# Fitting a Small Binder to a Strand and Helix of a Radical SAM Domain Protein

The surface covered here is a strip of mixed character: an exposed strand backbone, a greasy patch where that strand meets a neighbouring helix, and a few charged side chains around the rim. It belongs to a Radical SAM domain protein from *Desulfamplus magnetovallimortis*. The binder is a minibinder of 63 residues that lays its own strand beside the target's and rests two helices against the target's helix.

Target sequence: MAQKAGVSVISFGVESKNRSILNYYNKSIDFKLLDEILEEADRVGVFTIGNFIVGAPDDDEETIQESLNYAIHSRFDDVNVKLLDYMIGSELYERLPENIKKGHIHLFSCSENGLTKHSKAELMAFQDKFLTEFQNSRKLKLLMKINKNGPPYYTEKIG

Starting binder sequence: MKRYVIFIDFDGDRVHLHIVPDDDDDDDDDDDDDGSVDVDIPASQLLEDWEETFEKLIEIAKK

The two are predicted to dock like this:
């Protein structure tokens, strides 16, 4: 069993389900392979986390929804969603125009910083929606299991 | 009983694995992080022999 090796958690850098957004991050993901890895982790009882980022310049509600739909229908146990933050020393930061960088050691990707069309508040709303809908999908799945198998002493009609 | 967290990043048909001990009593020493391992392997290797692969990588992390 894979858990005999002592692996408690596997955390995956997914970032986005959208190919164009992934290309912005200089990433290429074989999602068929990812799904197979997740299926195996689930079979052997290893906890899995998907990490997503919102705020690439071309990110919008549709590309973020694409990632959310993937996450909900995946076997991930949990997700993290972060706003894109350009950190000094990173490749993405180094490609920013100098009139944007202006000596900042990091910059959130938002319209306030001239980096995307969405305000920081709008991106945080996308982040919150992503997390809320994902968590709701996992709570409903658990409730359906309880109702089907219901523990004898604590079963109540949901109502 | 020692446990590990694995961070996986995809790069096409390869994956980068960052393996970190999941306990609180490590790091007597700031200059030398003996508890983590970074490797790049073919992604297919995870599927074909994932138990052996992780055992080998964990063994490297232990030194």
């Amino acid at each position: 069993m894979a858990q005999k090796a002592g692996v408690s958690v596997i955390s995956f850098g997914v970032e986005s389900k959208n190919r164009s957004i992934l290309n912005y991050y200089n990433k290429s993901i074989d999602f068929k392979l990812l799904d197979e890895i997740l299926e195996e982790a689930d079979r052997v009882g290893v906890f899995t986390i998907g990490n997503f980022i919102v705020g690439a310049p071309d990110d919008d509600e549709e590309t973020i929804q694409e990632s959310l739909n993937y996450a909900i229908h995946s076997r991930f146990d949990d997700v993290n969603v972060k706003l894109l933050d350009y950190m000094i020393g990173s490749e993405l930061y180094e490609r920013l125009p100098e009139n944007i960088k202006k000596g900042h050691i990091h910059l959130f990707s938002c319209s306030e910083n001239g980096l995307t069309k969405h305000s920081k508040a709008e991106l945080m709303a996308f982040q919150d929606k992503f997390l809320t809908e994902f968590q709701n999908s996992r709570k409903l799945k658990l409730l359906m299991k309880i109702n089907k198998n219901g523990p004898p002493y604590y079963t109540e009609k949901i109502g | 009983m020692k446990r590990y967290v694995i961070f996986i990043d995809f790069d096409g048909d390869r994956v980068h694995l960052h393996i970190v001990p999941d306990d609180d009593d490590d790091d007597d020493d700031d200059d030398d992080d003996d508890g983590s391992v970074d490797v790049d392997i073919p992604a297919s290797q995870l599927l074909e022999d994932w138990e052996e692969t992780f055992e080998k990588l964990i063994e490297i992390a232990k030194k």

In the starting design, the binder's first strand (Y4 to F10) pairs through its backbone with the target segment from G6 to G13. Binder I6, I8 and F10 reach target residues such as V7, I10, F12 and L34. From the binder's helices, A43, L46, L47, W50 and F54 cover target L33, I37, A41, V44 and their neighbours. Binder D9 forms a salt bridge with target K27.

No laboratory measurement stands behind this account: the structures, and every statement about binding, are a model's predictions. Each candidate is compared with the parent, the best design so far, which at first is the starting design.

## 1. K2->T

Binder K2 lies in the loop before the first strand, with only a light touch on target G6. The change replaces a long, positively charged side chain with a short, polar one.

Predicted binding is unchanged, and the parent stays. T2 has the same slight contact with G6. A residue this peripheral probably has little to gain or lose from a change in charge or length.

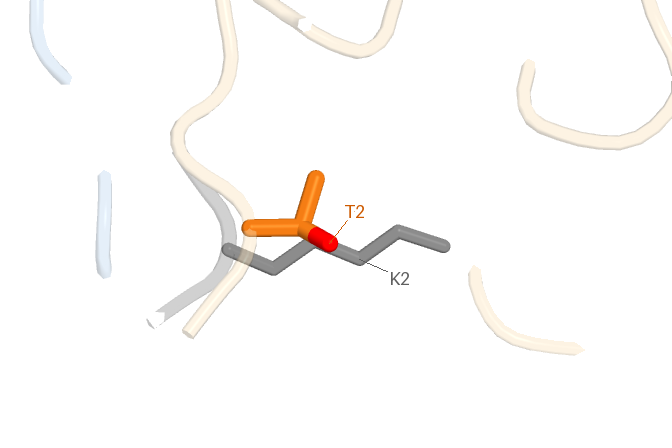
K2->T in close-up, with the old side chain in gray and the new one in orange; no target residue (blue) is close enough to be drawn. Only one of the repeated predictions is pictured each time, with dashes for its possible hydrogen bonds; the description keeps to bonds found in a majority of the models.

## 2. L47->A

Binder L47 sits on the first helix, against target L33, E36 and I37. Alanine cuts this side chain back to a single methyl group.

The model sees no real difference: predicted binding is unchanged, and the parent is kept. A47 still meets L33 but gives up E36 and I37, while nearby W50 loses its contact with I10. The leucine's extra bulk apparently adds little in this setting.

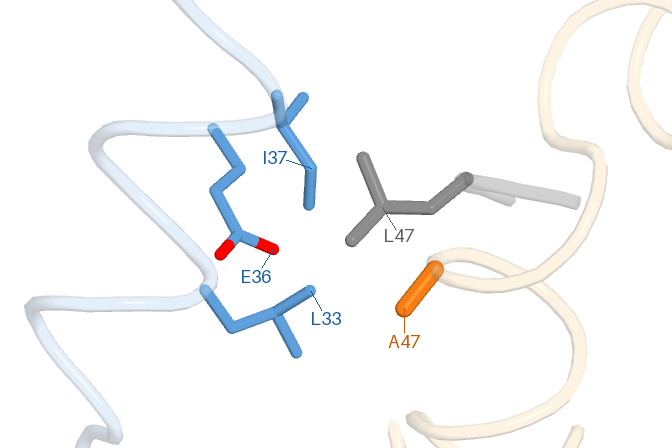
L47->A in close-up, with target L33, E36 and I37.

## 3. I6->Q

Binder I6 is in the middle of the first strand. Its side chain rests on target V7 and I10, and its backbone hydrogen-bonds with the backbone of V9 and S11. Glutamine is longer and polar.

Predicted binding is reduced, so the change is dropped. The binder shifts in the model, leaving Q6 with only a faint contact to S11. Backbone pairing moves too: Y4 loses its hydrogen bonds with G6 and S8, while R3 gains one with G6. A likely reason is that a polar side chain is a poor match for the nonpolar surface of V7 and I10.

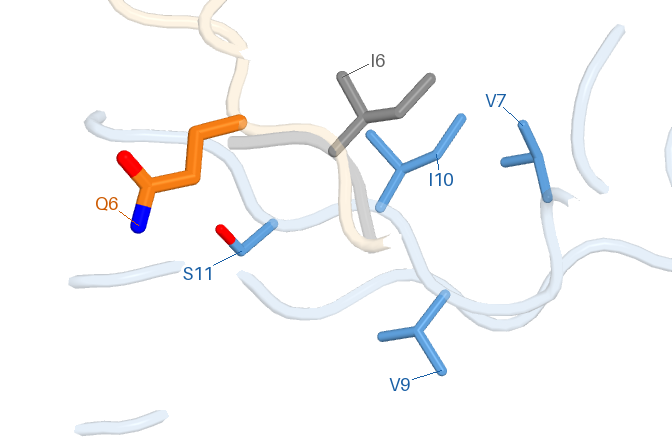
I6->Q in close-up, with target V7, V9, I10 and S11.

## 4. I8->F

Further along the same strand, binder I8 packs against target I10 and F12 and pairs through its backbone with S11 and G13. The change to phenylalanine keeps the position nonpolar but adds an aromatic ring.

Predicted binding is unchanged, and the parent stands. F8 keeps both the packing and the backbone pairing and also reaches I37. Its neighbour F10 trades contact with F12 for contact with L33. The shared nonpolar character of the two side chains probably explains the tolerance.

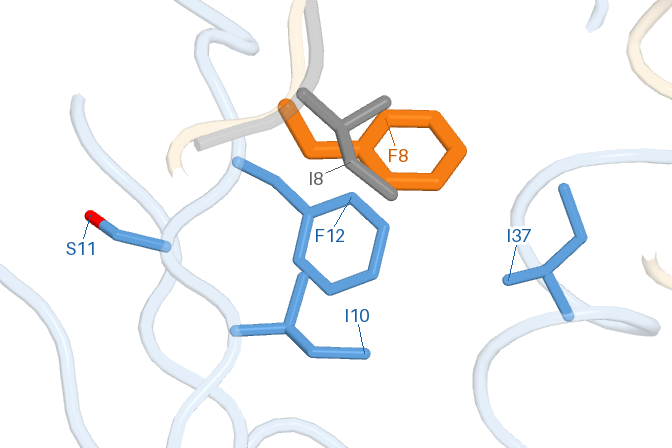
I8->F in close-up, with target I10, S11, F12 and I37.

## 5. I8->K

The same position now receives lysine, so the side chain that met I10 and F12 becomes long and positively charged.

This time predicted binding is weaker, and the parent is retained. The model does not settle on a reliable placement for this candidate, so no new contacts can be read from it. The plausible cause is the cost of placing a charge against nonpolar I10 and F12, a cost that phenylalanine avoids.

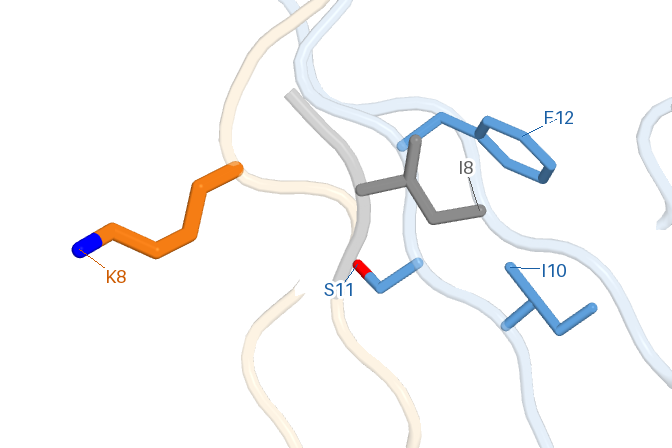
I8->K laid onto the earlier design's pose, with target I10, S11 and F12.

## 6. D9->N

Binder D9, also on the first strand, forms a salt bridge with target K27 but lies close to E15, which carries the same negative charge. Asparagine is almost the same size and has no charge.

The exchange leaves predicted binding unchanged, and D9 remains in the parent. N9 replaces the salt bridge with a hydrogen bond to K27, and F10 loses its contact with F12. One reading is that losing the attraction to K27 is offset by losing the repulsion from E15.

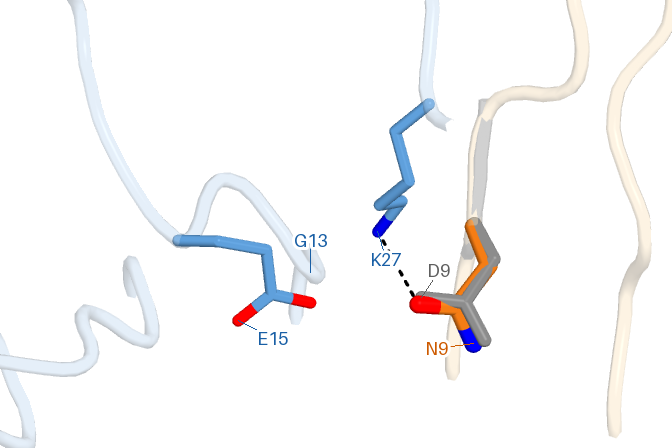
D9->N in close-up, with target G13, E15 and K27.

## 7. Y4->S

Binder Y4 opens the first strand. Its recorded contacts all come from its backbone, which hydrogen-bonds with target G6 and S8. Serine removes the aromatic ring and leaves a small polar side chain.

Predicted binding is reduced, and the parent keeps its tyrosine. The binder's position is no longer predicted reliably. Serine has the same backbone as tyrosine, so the listed contacts do not explain the loss; they show only that the larger side chain matters in some way they do not capture.

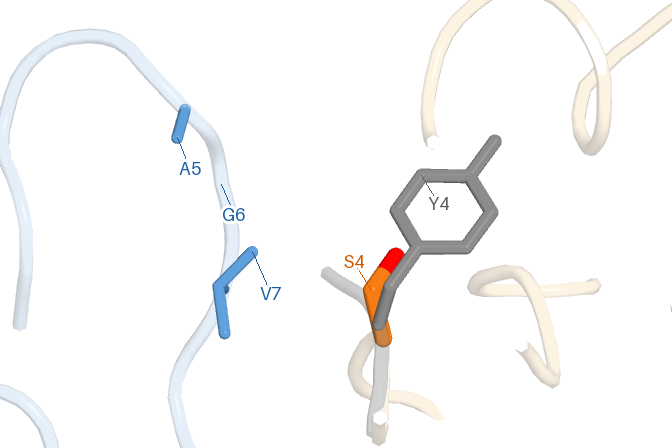
Y4->S in close-up, with target A5, G6 and V7.

## 8. F10->K

At the end of the first strand, binder F10 packs against target F12, I29 and L34. The change puts a flexible, charged lysine where the aromatic ring was.

Predicted binding is much weaker, and the change is discarded. Here too the model gives no dependable pose, so the new side chain's contacts are unknown. The inference is the same as for I8->K: a positive charge is badly suited to a nonpolar pocket, and F10 has several nonpolar partners to lose.

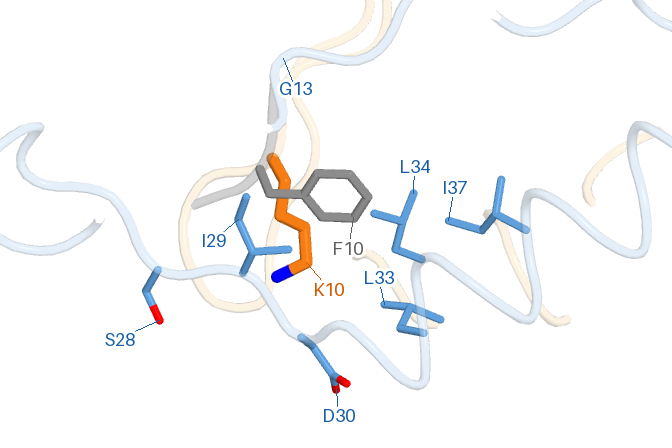
F10->K laid onto the earlier design's pose, with target G13, S28, I29, D30, L33, L34 and I37.

## 9. G12->A

Binder G12 is in the loop after the first strand, where its backbone hydrogen-bonds with the backbone of target S28. Alanine adds one methyl group.

Predicted binding is unchanged, and glycine stays in the parent. A12 makes the same backbone hydrogen bond with S28. The added methyl is small enough, it seems, to leave this contact undisturbed.

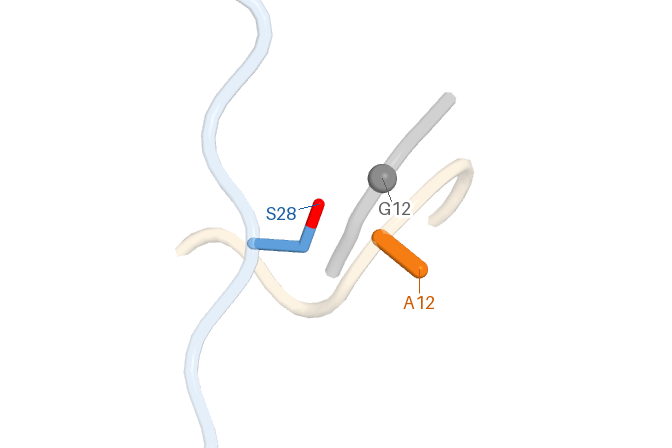
G12->A in close-up, with target S28.

## 10. E51->I

Binder E51 is on the second helix, near the target's first residue. Its side chain packs against M1 and hydrogen-bonds to the M1 backbone. Isoleucine exchanges the negative charge for a branched, nonpolar side chain.

Predicted binding is again unchanged, so the parent is not replaced. I51 leaves M1 and packs against V44 instead. A nonpolar contact may be making up for the lost polar one.

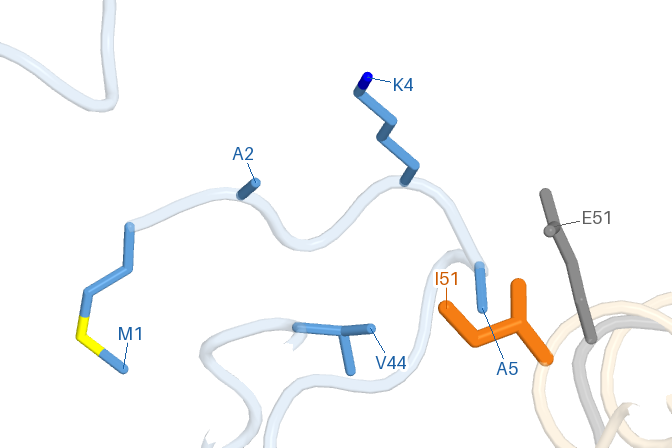
E51->I in close-up, with target M1, A2, K4, A5 and V44.

## 11. D9->T

Returning to the residue between target K27 and E15, this candidate replaces D9 with threonine, which is uncharged and shorter in reach than asparagine.

The result is unchanged predicted binding, and the parent holds. T9 only grazes G13 and K27. Elsewhere W50 gains contact with I37, while I6 loses I10. With both uncharged replacements tolerated, the salt bridge to K27 appears to contribute little overall, perhaps because E15 is so near.

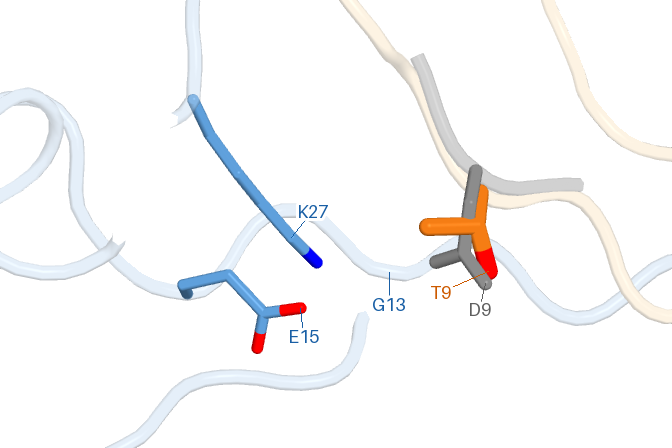
D9->T in close-up, with target G13, E15 and K27.

## 12. R3->L

Binder R3, in the loop leading into the first strand, lies against target S8. Leucine removes its positive charge and shortens it.

Predicted binding is unchanged, and R3 is kept. L3 still touches S8 and adds G6, while the distant E51 loses its packing on M1. Arginine forms no salt bridge here, so its charge is probably not essential.

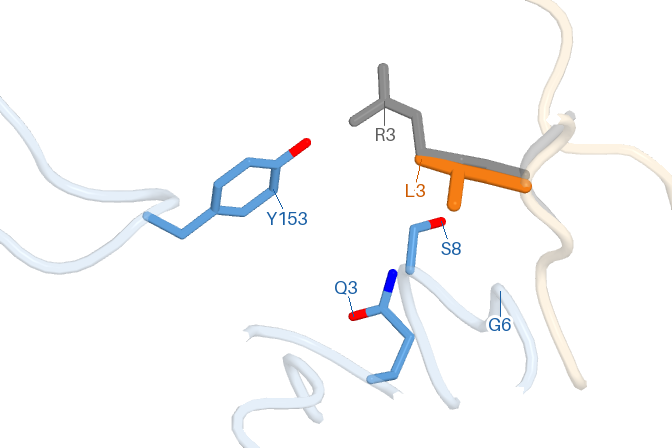
R3->L in close-up, with target Q3, G6, S8 and Y153.

## 13. E55->L

Binder E55 is on the second helix, packed against target A5. The change to leucine turns a charged side chain into a nonpolar one of similar size.

No shift appears in predicted binding, which is unchanged, and the parent remains. L55 also packs against A5, and W50 picks up I37. Alanine is a small partner, offering little for either side chain to exploit.

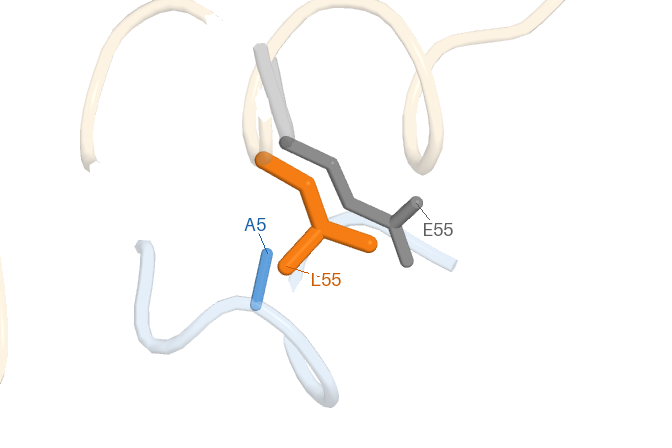
E55->L in close-up, with target A5.

## 14. I58->V

Farther along the second helix, binder I58 only skims target A5. Valine is slightly smaller and equally nonpolar.

Predicted binding is unchanged, and isoleucine is retained. V58 touches A5 and V7 lightly, while I6 loses its contact with I10. So mild a change at the margin of the interface would be expected to matter little.

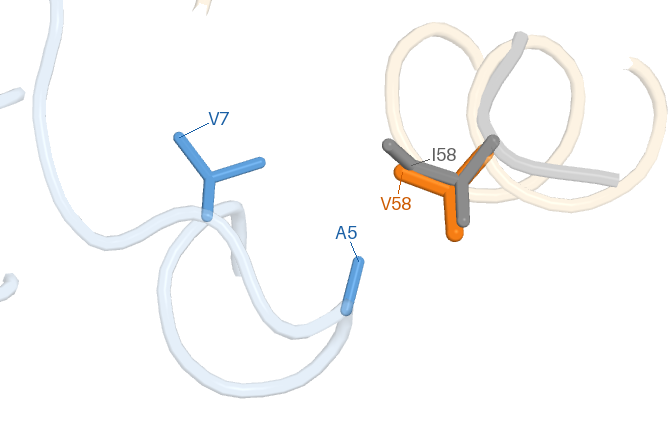
I58->V in close-up, with target A5 and V7.

## 15. W50->M

Binder W50 begins the second helix and spreads across target A2, I10, E40, A41 and V44. Methionine is also nonpolar, but it is slimmer and flexible, without a ring.

Predicted binding is much stronger, and this candidate becomes the new parent. M50 packs against only E40 and A41; I6 no longer meets I10, nor L47 L33. Contacts are lost, not gained, so they do not explain the improvement. Possibly the broad, rigid tryptophan fitted this site poorly despite touching so much of it.

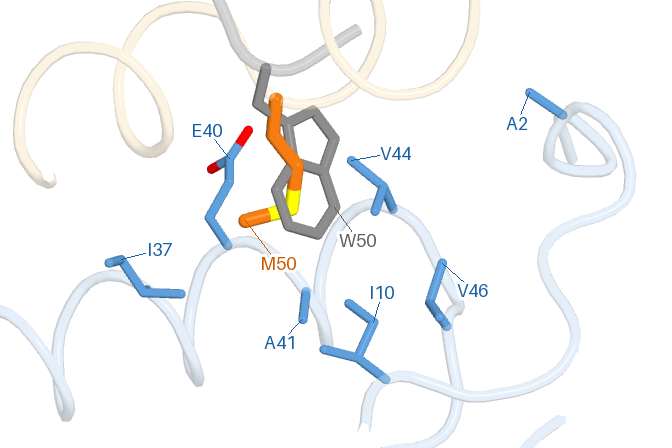
W50->M in close-up, with target A2, I10, I37, E40, A41, V44 and V46.

## 16. L47->A

With M50 in place, the change at binder position 47 is made again. In this parent L47 packs against target E36 and I37, and alanine once more trims it to a methyl group.

Predicted binding is improved, and the parent now carries both M50 and A47. A47 still meets E36 and I37. M50 gains I10, and the backbone of G12 gains a hydrogen bond with that of D30; F10 loses I37, and D22 loses its hydrogen bond to S8. The same change had no effect beside W50, so its benefit seems to depend on its surroundings. Less bulk at 47 may let the helices settle better around M50.

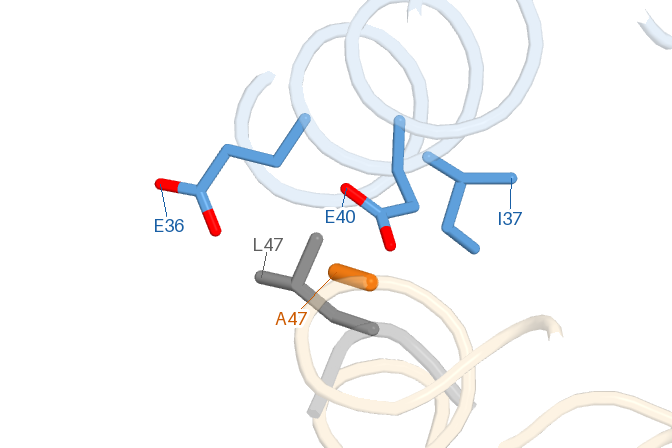
L47->A in close-up, with target E36, I37 and E40.

## 17. I8->V

Binder I8 still packs against target I10 and F12 and pairs with S11 and G13. Valine shortens it slightly while keeping it branched and nonpolar.

Predicted binding is unchanged, so the parent goes forward as it was. V8 preserves all of those contacts; V5 also gains V9, and D22 regains its hydrogen bond to S8. Valine's similar shape and polarity probably make it an adequate substitute.

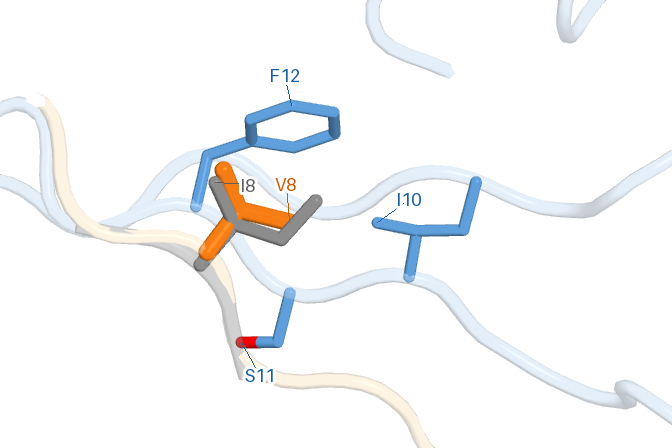
I8->V in close-up, with target I10, S11 and F12.

## 18. M50->Y

Binder M50 now packs against target I10, E40 and A41. Tyrosine restores an aromatic ring at this position and adds a polar hydroxyl.

Predicted binding is much weaker, and M50 stays. Y50 packs against E40 and V44 but gives up I10 and A41. Around it, A43 loses L33, A47 loses E36, G12 loses its hydrogen bond with D30, and E51 comes close to the like-charged E40. A bulky ring seems to suit this site poorly, in keeping with the gain seen when tryptophan was removed.

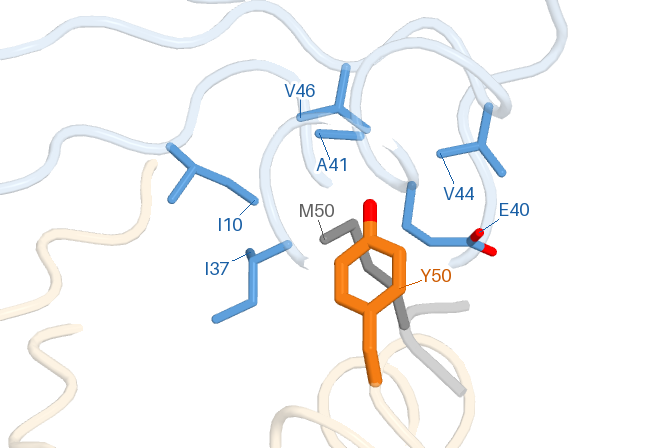
M50->Y in close-up, with target I10, I37, E40, A41, V44 and V46.

## The best design

The best design is the parent left standing at the end: the starting binder with W50->M + L47->A. Its predicted binding is much stronger than that of the start, and its interface is modelled with confidence.

Final binder sequence: MKRYVIFIDFDGDRVHLHIVPDDDDDDDDDDDDDGSVDVDIPASQLAEDMEETFEKLIEIAKK

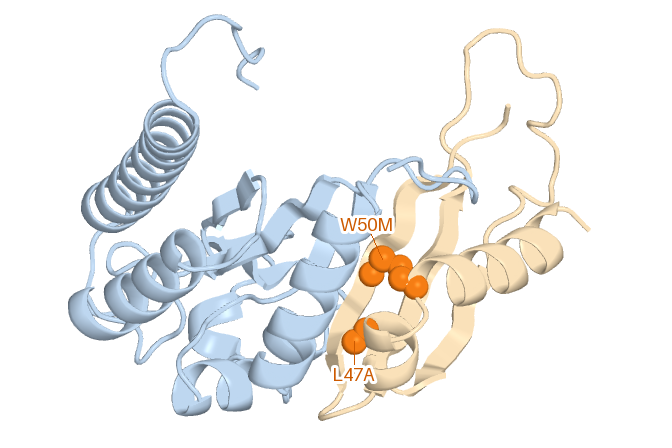
The whole final complex, with the target in pale blue, the binder in pale orange, and the side chains that differ from the start as orange spheres.

## What this target wants from a binder

The predictions favor a binder strand that pairs with the target's G6 to G13 segment and presents nonpolar side chains beside it. Position 8 accepts isoleucine, valine or phenylalanine against I10 and F12, but not lysine. Position 10 favors phenylalanine over lysine against F12, I29 and the L33/L34 patch. Position 6 favors isoleucine over glutamine near V7. Position 4 favors tyrosine over serine, for reasons the contacts leave open.

Against the target's helix, fit counts for more than coverage. Position 50 favors slim, flexible methionine over tryptophan or tyrosine near I10, E40 and A41. Position 47 favors alanine over leucine once methionine is at 50; beside tryptophan the two are equivalent. A43, L46 and F54 also line this nonpolar surface, but no change tested them.

The rim is more forgiving. Positions 2, 3, 9, 12, 51, 55 and 58 each accepted the changes tried, though only in the starting design. Even the salt bridge from D9 to K27 appears dispensable.

The main things to avoid are polar or charged side chains facing the nonpolar strand and large aromatic rings at position 50. A longer list of contacts is not a reliable guide either: the largest predicted gain came with fewer of them.